# Fitting a nanobody to a DUF5615 protein, swap by swap

The starting design was a 115-residue nanobody with no reliably predicted position on its target, a DUF5615 domain-containing protein from Nitrososphaerota. All structures and outcomes here were computed by a prediction model, and none was measured in an assay.

Target: MKKKYMTDAHLSGLAKELKAKGIDCETVHRRMRGNDDSSVKISDPEIVKFLSGKKGLTLITLDSELAEYCAQLHIPCIRVQDIVASYIDLSL

Starting nanobody: QVQLVESGGALVQPGGSLRLSCAASGFTLSGKIVRWYRQAPGKEREWVAGMYLKYDVTSYEDSVKGRFTISRDDARNTVYLQMNSLKPEDTAVYYCNVYRSYNYWGQGTQVTVSS

Backbone model:
Amino acid sequence: MKKKYMTDAHLSGLAKELKAKGIDCETVHRRMRGNDDSSVKISDPEIVKFLSGKKGLTLITLDSELAEYCAQLHIPCIRVQDIVASYIDLSL
Amino acid sequence: QVQLVESGGALVQPGGSLRLSCAASGFTLSGKIVRWYRQAPGKEREWVAGMYLKYDVTSYEDSVKGRFTISRDDARNTVYLQMNSLKPEDTAVYYCNVYRSYNYWGQGTQVTVSS
Repeated sequence: MKKKYMTDAHLSGLAKELKAKGIDCETVHRRMRGNDDSSVKISDPEIVKFLSGKKGLTLITLDSELAEYCAQLHIPCIRVQDIVASYIDLSL
Repeated sequence: QVQLVESGGALVQPGGSLRLSCAASGFTLSGKIVRWYRQAPGKEREWVAGMYLKYDVTSYEDSVKGRFTISRDDARNTVYLQMNSLKPEDTAVYYCNVYRSYNYWGQGTQVTVSS
């Protein structure tokens, strides 16, 4: 199964960078609505419902509440803050 | 006082069906995420399915997809797990769970799938 990623709207720059590296990644707006117009918000429940119906799709988000809902429902999700903290892993 | 009570566990033949209930008292399930877990003898408790009641969003472990369905009855403050096409490997004690600062668990209901 080829892994695919979806970012929240605040991470459109990350999506562009990952795409440039050959990773299948788009914003929530691009994957769910077919455009990059973030002026119309997509609700957390809509995002979770969309993700629950897809195999091989992982959310990348800065939204801790959305990430928690995904975790409780065993929906693949990367909370960016956790990755950054793990990489830094400083005893200071 | 907060309580979760599972019921509906039984002995059934392979290919049979059961509906489990998870009834809550002391709080409202509406707006919560309710999860089903199961534990077979000698194994660790494993996640089976979950439902975010506010939005009717469900998620299932791969081995039960298409066979198990979560539903809800808000009037009875109850969540159900409909289990179809049961297999011997589904034999376990089934627990419902809600996280509210802590994980709240019921006492479990035994499901046995045997010839």

Residues are numbered sequentially along each chain, not by an antibody scheme. Swaps were always made in the nanobody, on the best design so far, and judged against that design.

## 1. Valine 57 to aspartate

Swapping valine 57 to aspartate, in the CDR2 loop, was predicted to weaken binding. Neither version settled on the target, so no contact could explain the cost of adding this charge.

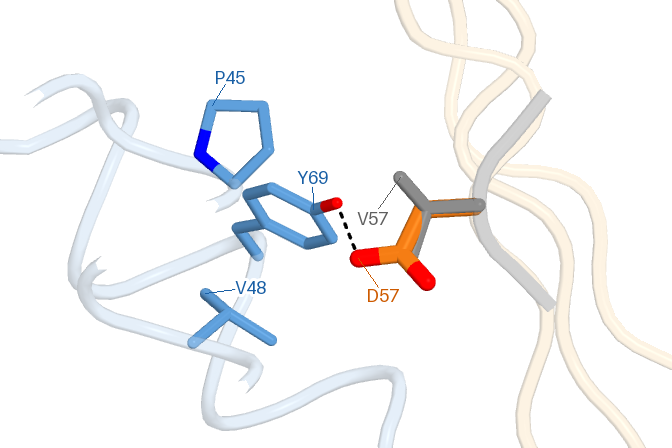
Valine 57 to aspartate near the target's Pro45, Val48 and Tyr69, with the old binder laid onto the new pose, the old side chain gray, the new one orange and target residues blue. The close-ups each come from a single predicted structure, whose polar contacts are dashed; the text counts only contacts that most of the models share.

## 2. Isoleucine 33 to leucine, serine 59 to aspartate

What isoleucine 33 to leucine and serine 59 to aspartate did to predicted binding was lower it. One moved a branch point in CDR1 and the other charged a small CDR2 side chain. The placement stayed uncertain, and neither could be singled out.

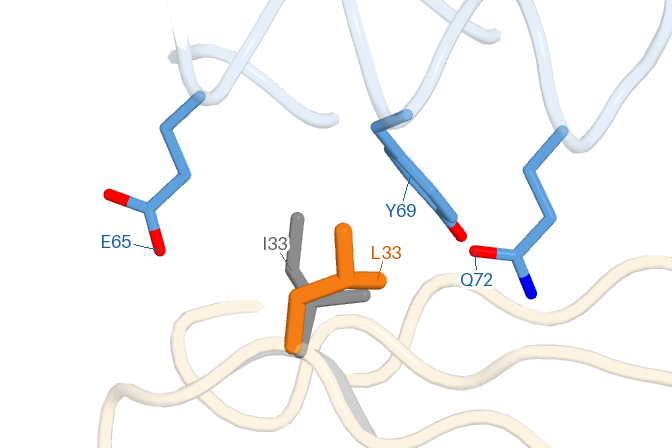
Isoleucine 33 to leucine near the target's Glu65, Tyr69 and Gln72, with the old binder laid onto the new pose.

## 3. Tyrosine 52 to glutamate, tyrosine 55 to glycine

Tyrosine 52 to glutamate with tyrosine 55 to glycine: probably a worse binder, by the prediction. CDR2 gave up two aromatic rings, but there was still no dependable interface to interpret.

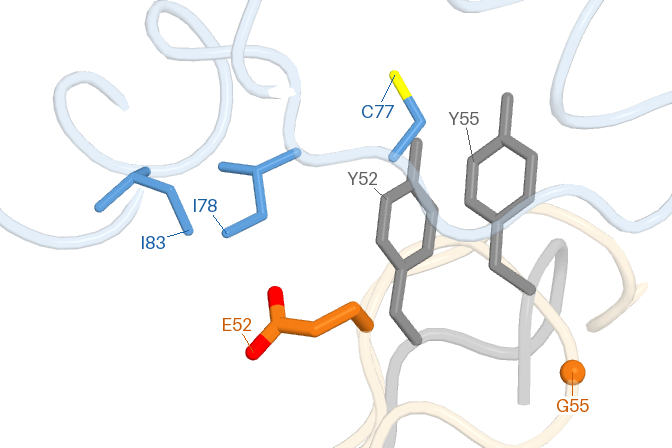
Tyrosine 52 to glutamate and tyrosine 55 to glycine near the target's Cys77, Ile78 and Ile83, with the old binder laid onto the new pose.

## 4. Valine 57 to isoleucine

The valine 57 to isoleucine design was expected to bind more strongly. The nanobody now had a defined position, with Ile57 against Pro45, Val48 and Lys49 on a target helix. Proline, valine and the stem of lysine offer a greasy surface, which isoleucine's extra carbon presumably helped cover. This became the best design so far.

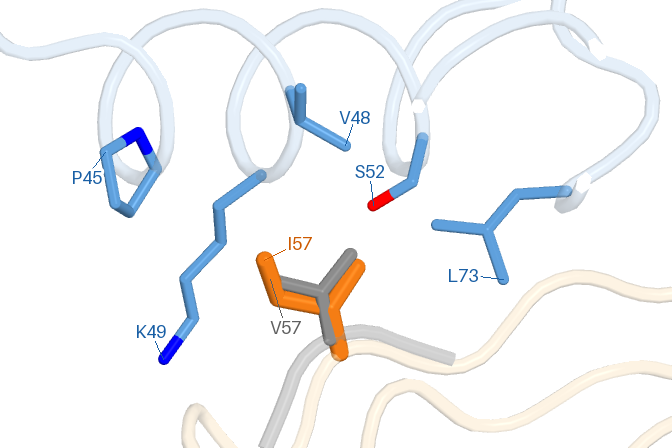
Valine 57 to isoleucine among the target's Pro45, Val48, Lys49, Ser52 and Leu73.

## 5. Isoleucine 33 and arginine 35 to glutamine

Changing both isoleucine 33 and arginine 35 to glutamine sharply weakened predicted binding. In CDR1, Ile33 had rested on the target's Gln72 and Leu73, and Arg35 on Gln72. Afterward the nanobody had no clear placement. Losing either the hydrophobic side chain or the long, charged one could have been responsible.

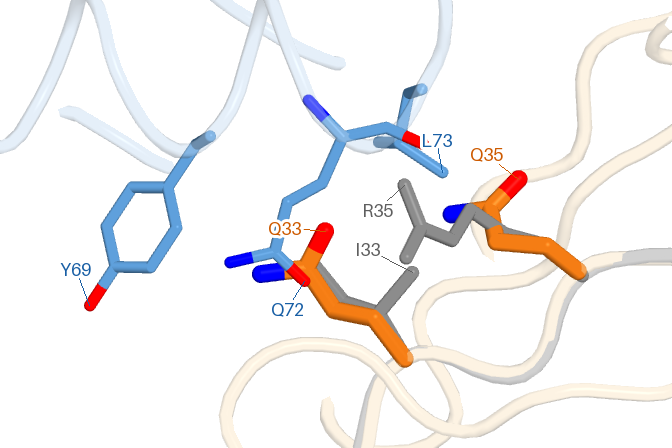
Isoleucine 33 and arginine 35 to glutamine near the target's Tyr69, Gln72 and Leu73, with the variant laid onto the earlier pose.

## 6. Glycine 31 and lysine 32 to asparagine

Glycine 31 and lysine 32, both swapped to asparagine, gave a better binder in the model. Neither CDR1 position touched the target consistently before or after, so contacts did not explain the gain. A change in loop flexibility or charge may have helped. Both swaps were carried forward.

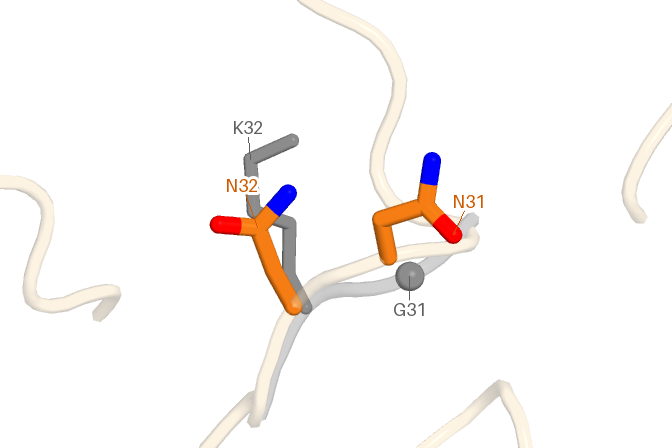
Glycine 31 and lysine 32 to asparagine, with no target residue close enough to draw.

## 7. Arginine 35 to histidine

The arginine 35 to histidine design was predicted to bind far more weakly. His35 still met the target's Gln72, but nearby Ile33 lost its contact with Leu73. The shorter, mostly neutral ring may have failed to support the surrounding interface as arginine had.

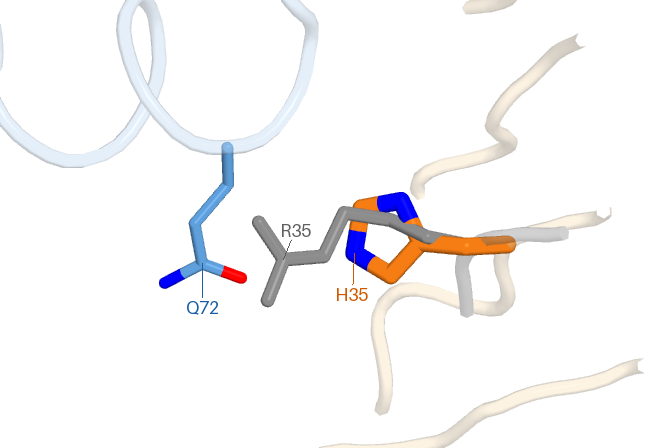
Arginine 35 to histidine beside the target's Gln72.

## 8. Arginine 35 to tyrosine

What arginine 35 to tyrosine did to modelled binding was cut it steeply. Arginine had lain against the target's Gln72, whereas tyrosine left the whole pose uncertain. Bulk was apparently no substitute for a flexible, positive side chain.

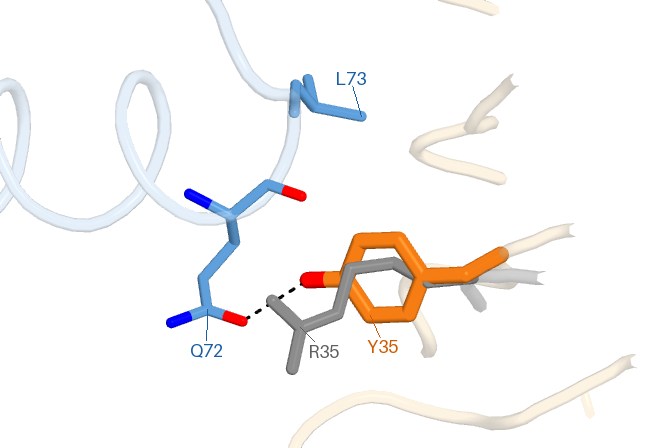
Arginine 35 to tyrosine near the target's Gln72 and Leu73.

## 9. Serine 59 to glycine

Serine 59 to glycine: a much worse binder, according to the prediction. Ser59 had nestled against the target's Leu73 and hydrogen-bonded to its backbone. With glycine, the model no longer placed the nanobody reliably, suggesting that serine's little hydroxyl had served as an anchor.

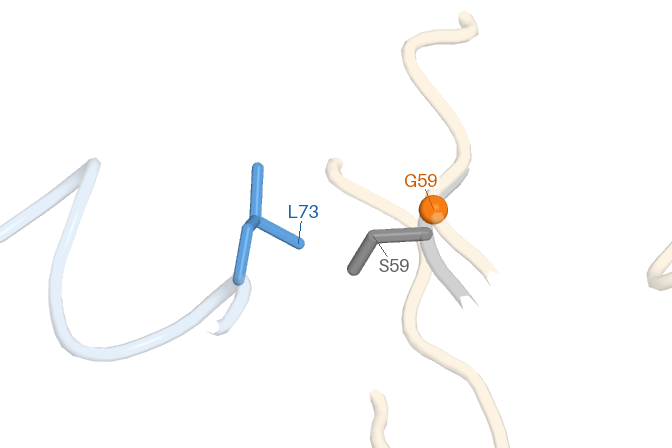
Serine 59 to glycine beside the target's Leu73.

## 10. Tyrosine 52 to arginine

The tyrosine 52 to arginine design was expected to bind much less well. Tyr52 had leaned on the target's Tyr69, and with arginine the defined pose disappeared. A long, positive side chain seemed a poor fit there.

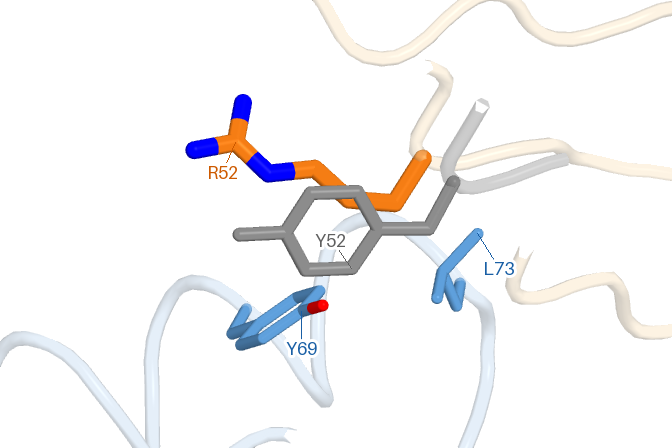
Tyrosine 52 to arginine near the target's Tyr69 and Leu73.

## 11. Asparagine 32 to glutamate, tyrosine 52 to aspartate

Together, asparagine 32 to glutamate and tyrosine 52 to aspartate strengthened predicted binding. Asp52 kept the contact with the target's Tyr69 and added a hydrogen bond to it, as suits a carboxylate beside a tyrosine. The nanobody's Ile57 also reached Leu73, and its Tyr99 met Gln72.

Glu32, like the asparagine before it, made no lasting contact. That made Asp52 the more visible explanation, though the swaps were never separated. Both joined the best design so far.

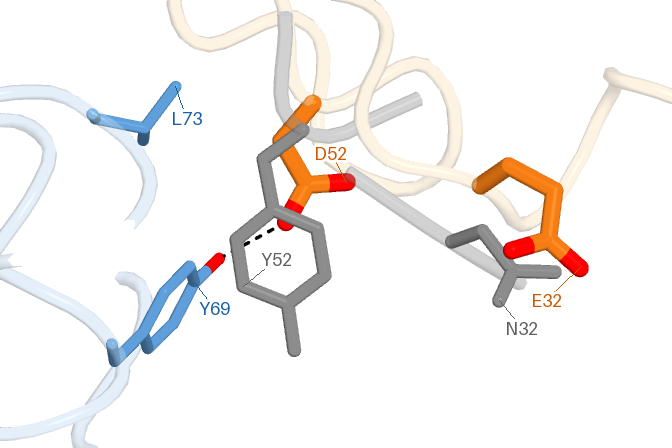
Tyrosine 52 to aspartate and asparagine 32 to glutamate, with the target's Tyr69 and Leu73.

## 12. Tyrosine 99 to aspartate

Tyrosine 99 to aspartate, in CDR3, came out as a roughly neutral change in predicted binding. Aspartate only grazed the target's Gln72, where the ring had rested, while the nanobody's framework Trp47 gained a hydrogen bond to His74. These may have offset each other, or the ring may have mattered little. Tyr99 stayed.

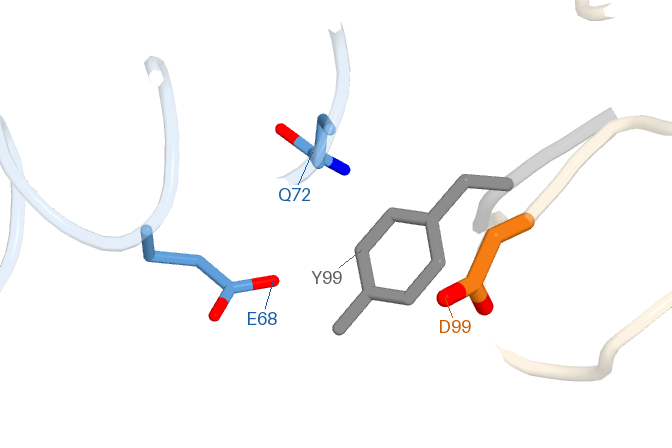
Tyrosine 99 to aspartate near the target's Glu68 and Gln72.

## 13. Aspartate 52 to asparagine, isoleucine 57 to valine

The design with aspartate 52 to asparagine and isoleucine 57 to valine was predicted to bind far more weakly. No trustworthy pose remained. These modest swaps removed the charge beside the target's Tyr69 and trimmed the side chain covering Pro45, Val48, Lys49 and Leu73, so either could have contributed.

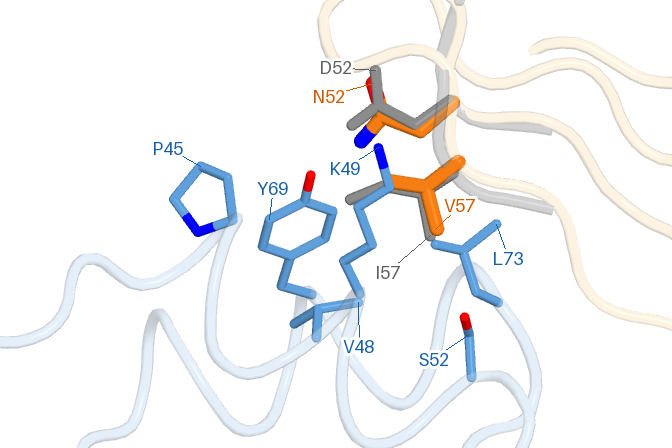
Isoleucine 57 to valine and aspartate 52 to asparagine near the target's Pro45, Val48, Lys49, Tyr69 and Leu73, with the variant laid onto the earlier pose.

## 14. Isoleucine 57 to valine, serine 101 to tyrosine

What isoleucine 57 to valine and serine 101 to tyrosine did to computed binding was weaken it. Val57 held on to the target's Val48, Lys49 and Leu73 but lost Pro45, and the nanobody's Tyr99 left Gln72. Position 101, in CDR3, made no regular contact either way. Since the pose survived with valine here, Asn52 had probably added to the previous design's larger drop.

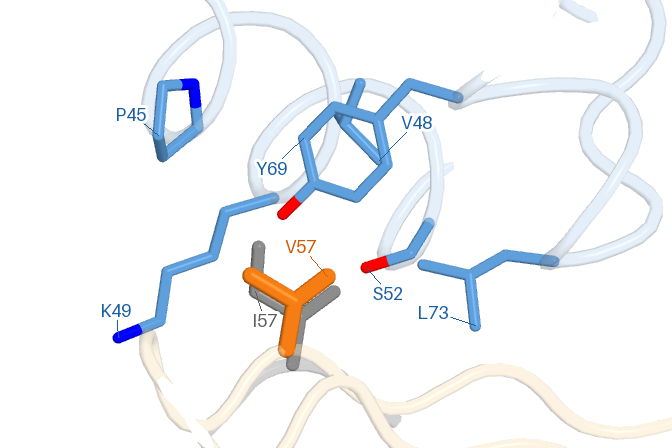
Isoleucine 57 to valine among the target's Pro45, Val48, Lys49, Ser52, Tyr69 and Leu73.

## 15. Aspartate 52 to methionine, serine 59 to phenylalanine

Aspartate 52 to methionine with serine 59 to phenylalanine: a far worse binder in the model. Larger, greasy side chains replaced the hydrogen-bonding partners of the target's Tyr69 and Leu73 backbone, and the placement became unreliable. Lost bonds or crowding at either position could explain it.

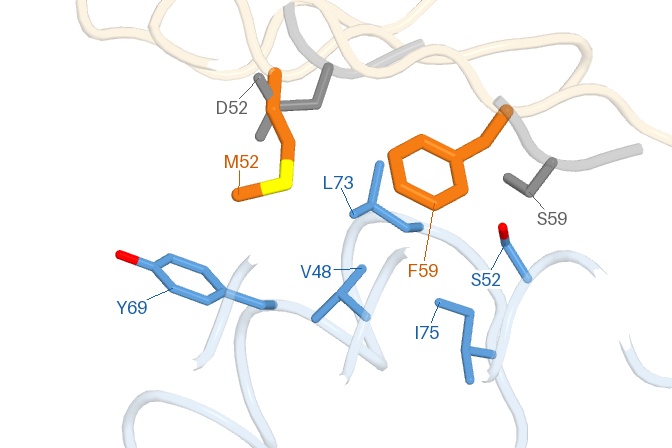
Serine 59 to phenylalanine and aspartate 52 to methionine near the target's Val48, Ser52, Tyr69, Leu73 and Ile75.

## 16. Asparagine 31 to glycine, isoleucine 57 to serine

The design with asparagine 31 to glycine and isoleucine 57 to serine was expected to bind much more weakly. It found no settled position. Small, polar serine was the likelier cause, being ill suited to the greasy patch Ile57 had covered. Still, the glycine undid part of an earlier favorable pair and could not be ruled out.

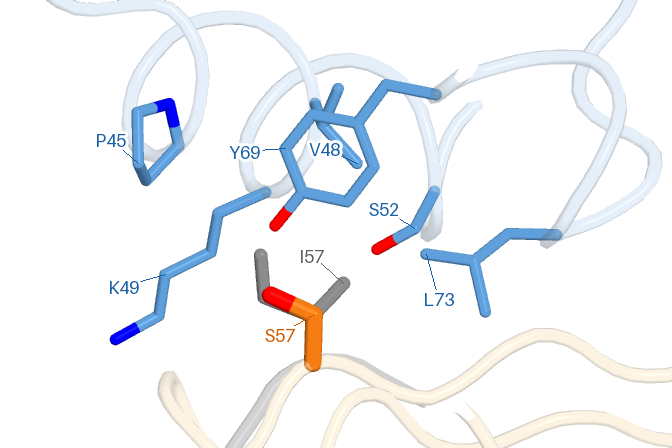
Isoleucine 57 to serine near the target's Pro45, Val48, Lys49, Ser52, Tyr69 and Leu73.

## 17. Arginine 35 to leucine, aspartate 52 to serine

Arginine 35 to leucine plus aspartate 52 to serine greatly reduced predicted binding. The contacts did not show why. Ser52 kept the packing and hydrogen bond with the target's Tyr69, Leu35 brushed Gln72 as lightly as arginine had in the best design so far, and the nanobody's Tyr55 gained contact with Tyr69. Both swaps removed a charge, which may have mattered.

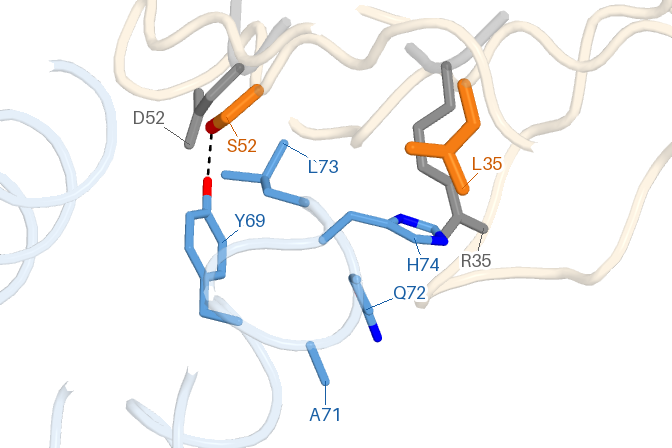
Aspartate 52 to serine and arginine 35 to leucine near the target's Tyr69, Ala71, Gln72, Leu73 and His74.

## What this target wants

Design 11 was the best overall, differing from the start by Asn31, Glu32, Asp52 and Ile57. It was predicted to bind far better than the original, with moderate confidence in its interface.

Final nanobody: QVQLVESGGALVQPGGSLRLSCAASGFTLSNEIVRWYRQAPGKEREWVAGMDLKYDITSYEDSVKGRFTISRDDARNTVYLQMNSLKPEDTAVYYCNVYRSYNYWGQGTQVTVSS

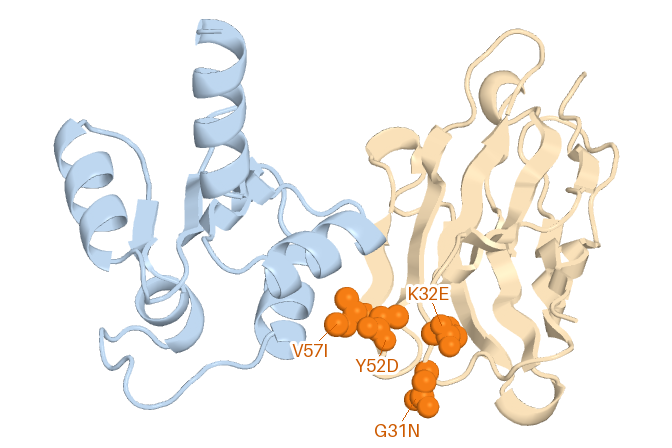
The final complex, with the target pale blue, the nanobody pale orange and the side chains that differ from the start as orange spheres.

The predictions favored a grip on the target's helices, led by CDR2. Position 57 did best with hydrophobic isoleucine, spanning the target's Pro45, Val48, Lys49 and Leu73. Position 52 did best with short, acidic aspartate bonded to Tyr69, alongside Glu32, though that bond alone did not ensure a good result. Position 59 favored small, polar serine against the Leu73 backbone.

Around this core, the nanobody's Ile33 covered Tyr69, Gln72 and Leu73, its Tyr55 met Pro45, and its Trp47 met His74. Arg35 appeared worth keeping despite its light contact, as was the Asn31 and Glu32 combination, while position 99 accepted tyrosine or aspartate.

The clearest things to avoid, by these predictions, were histidine or tyrosine at 35, arginine at 52, glycine at 59 and aspartate at 57. Shrinking Ile57 or putting bulk at 59 also looked unfavorable, although that evidence came from paired swaps.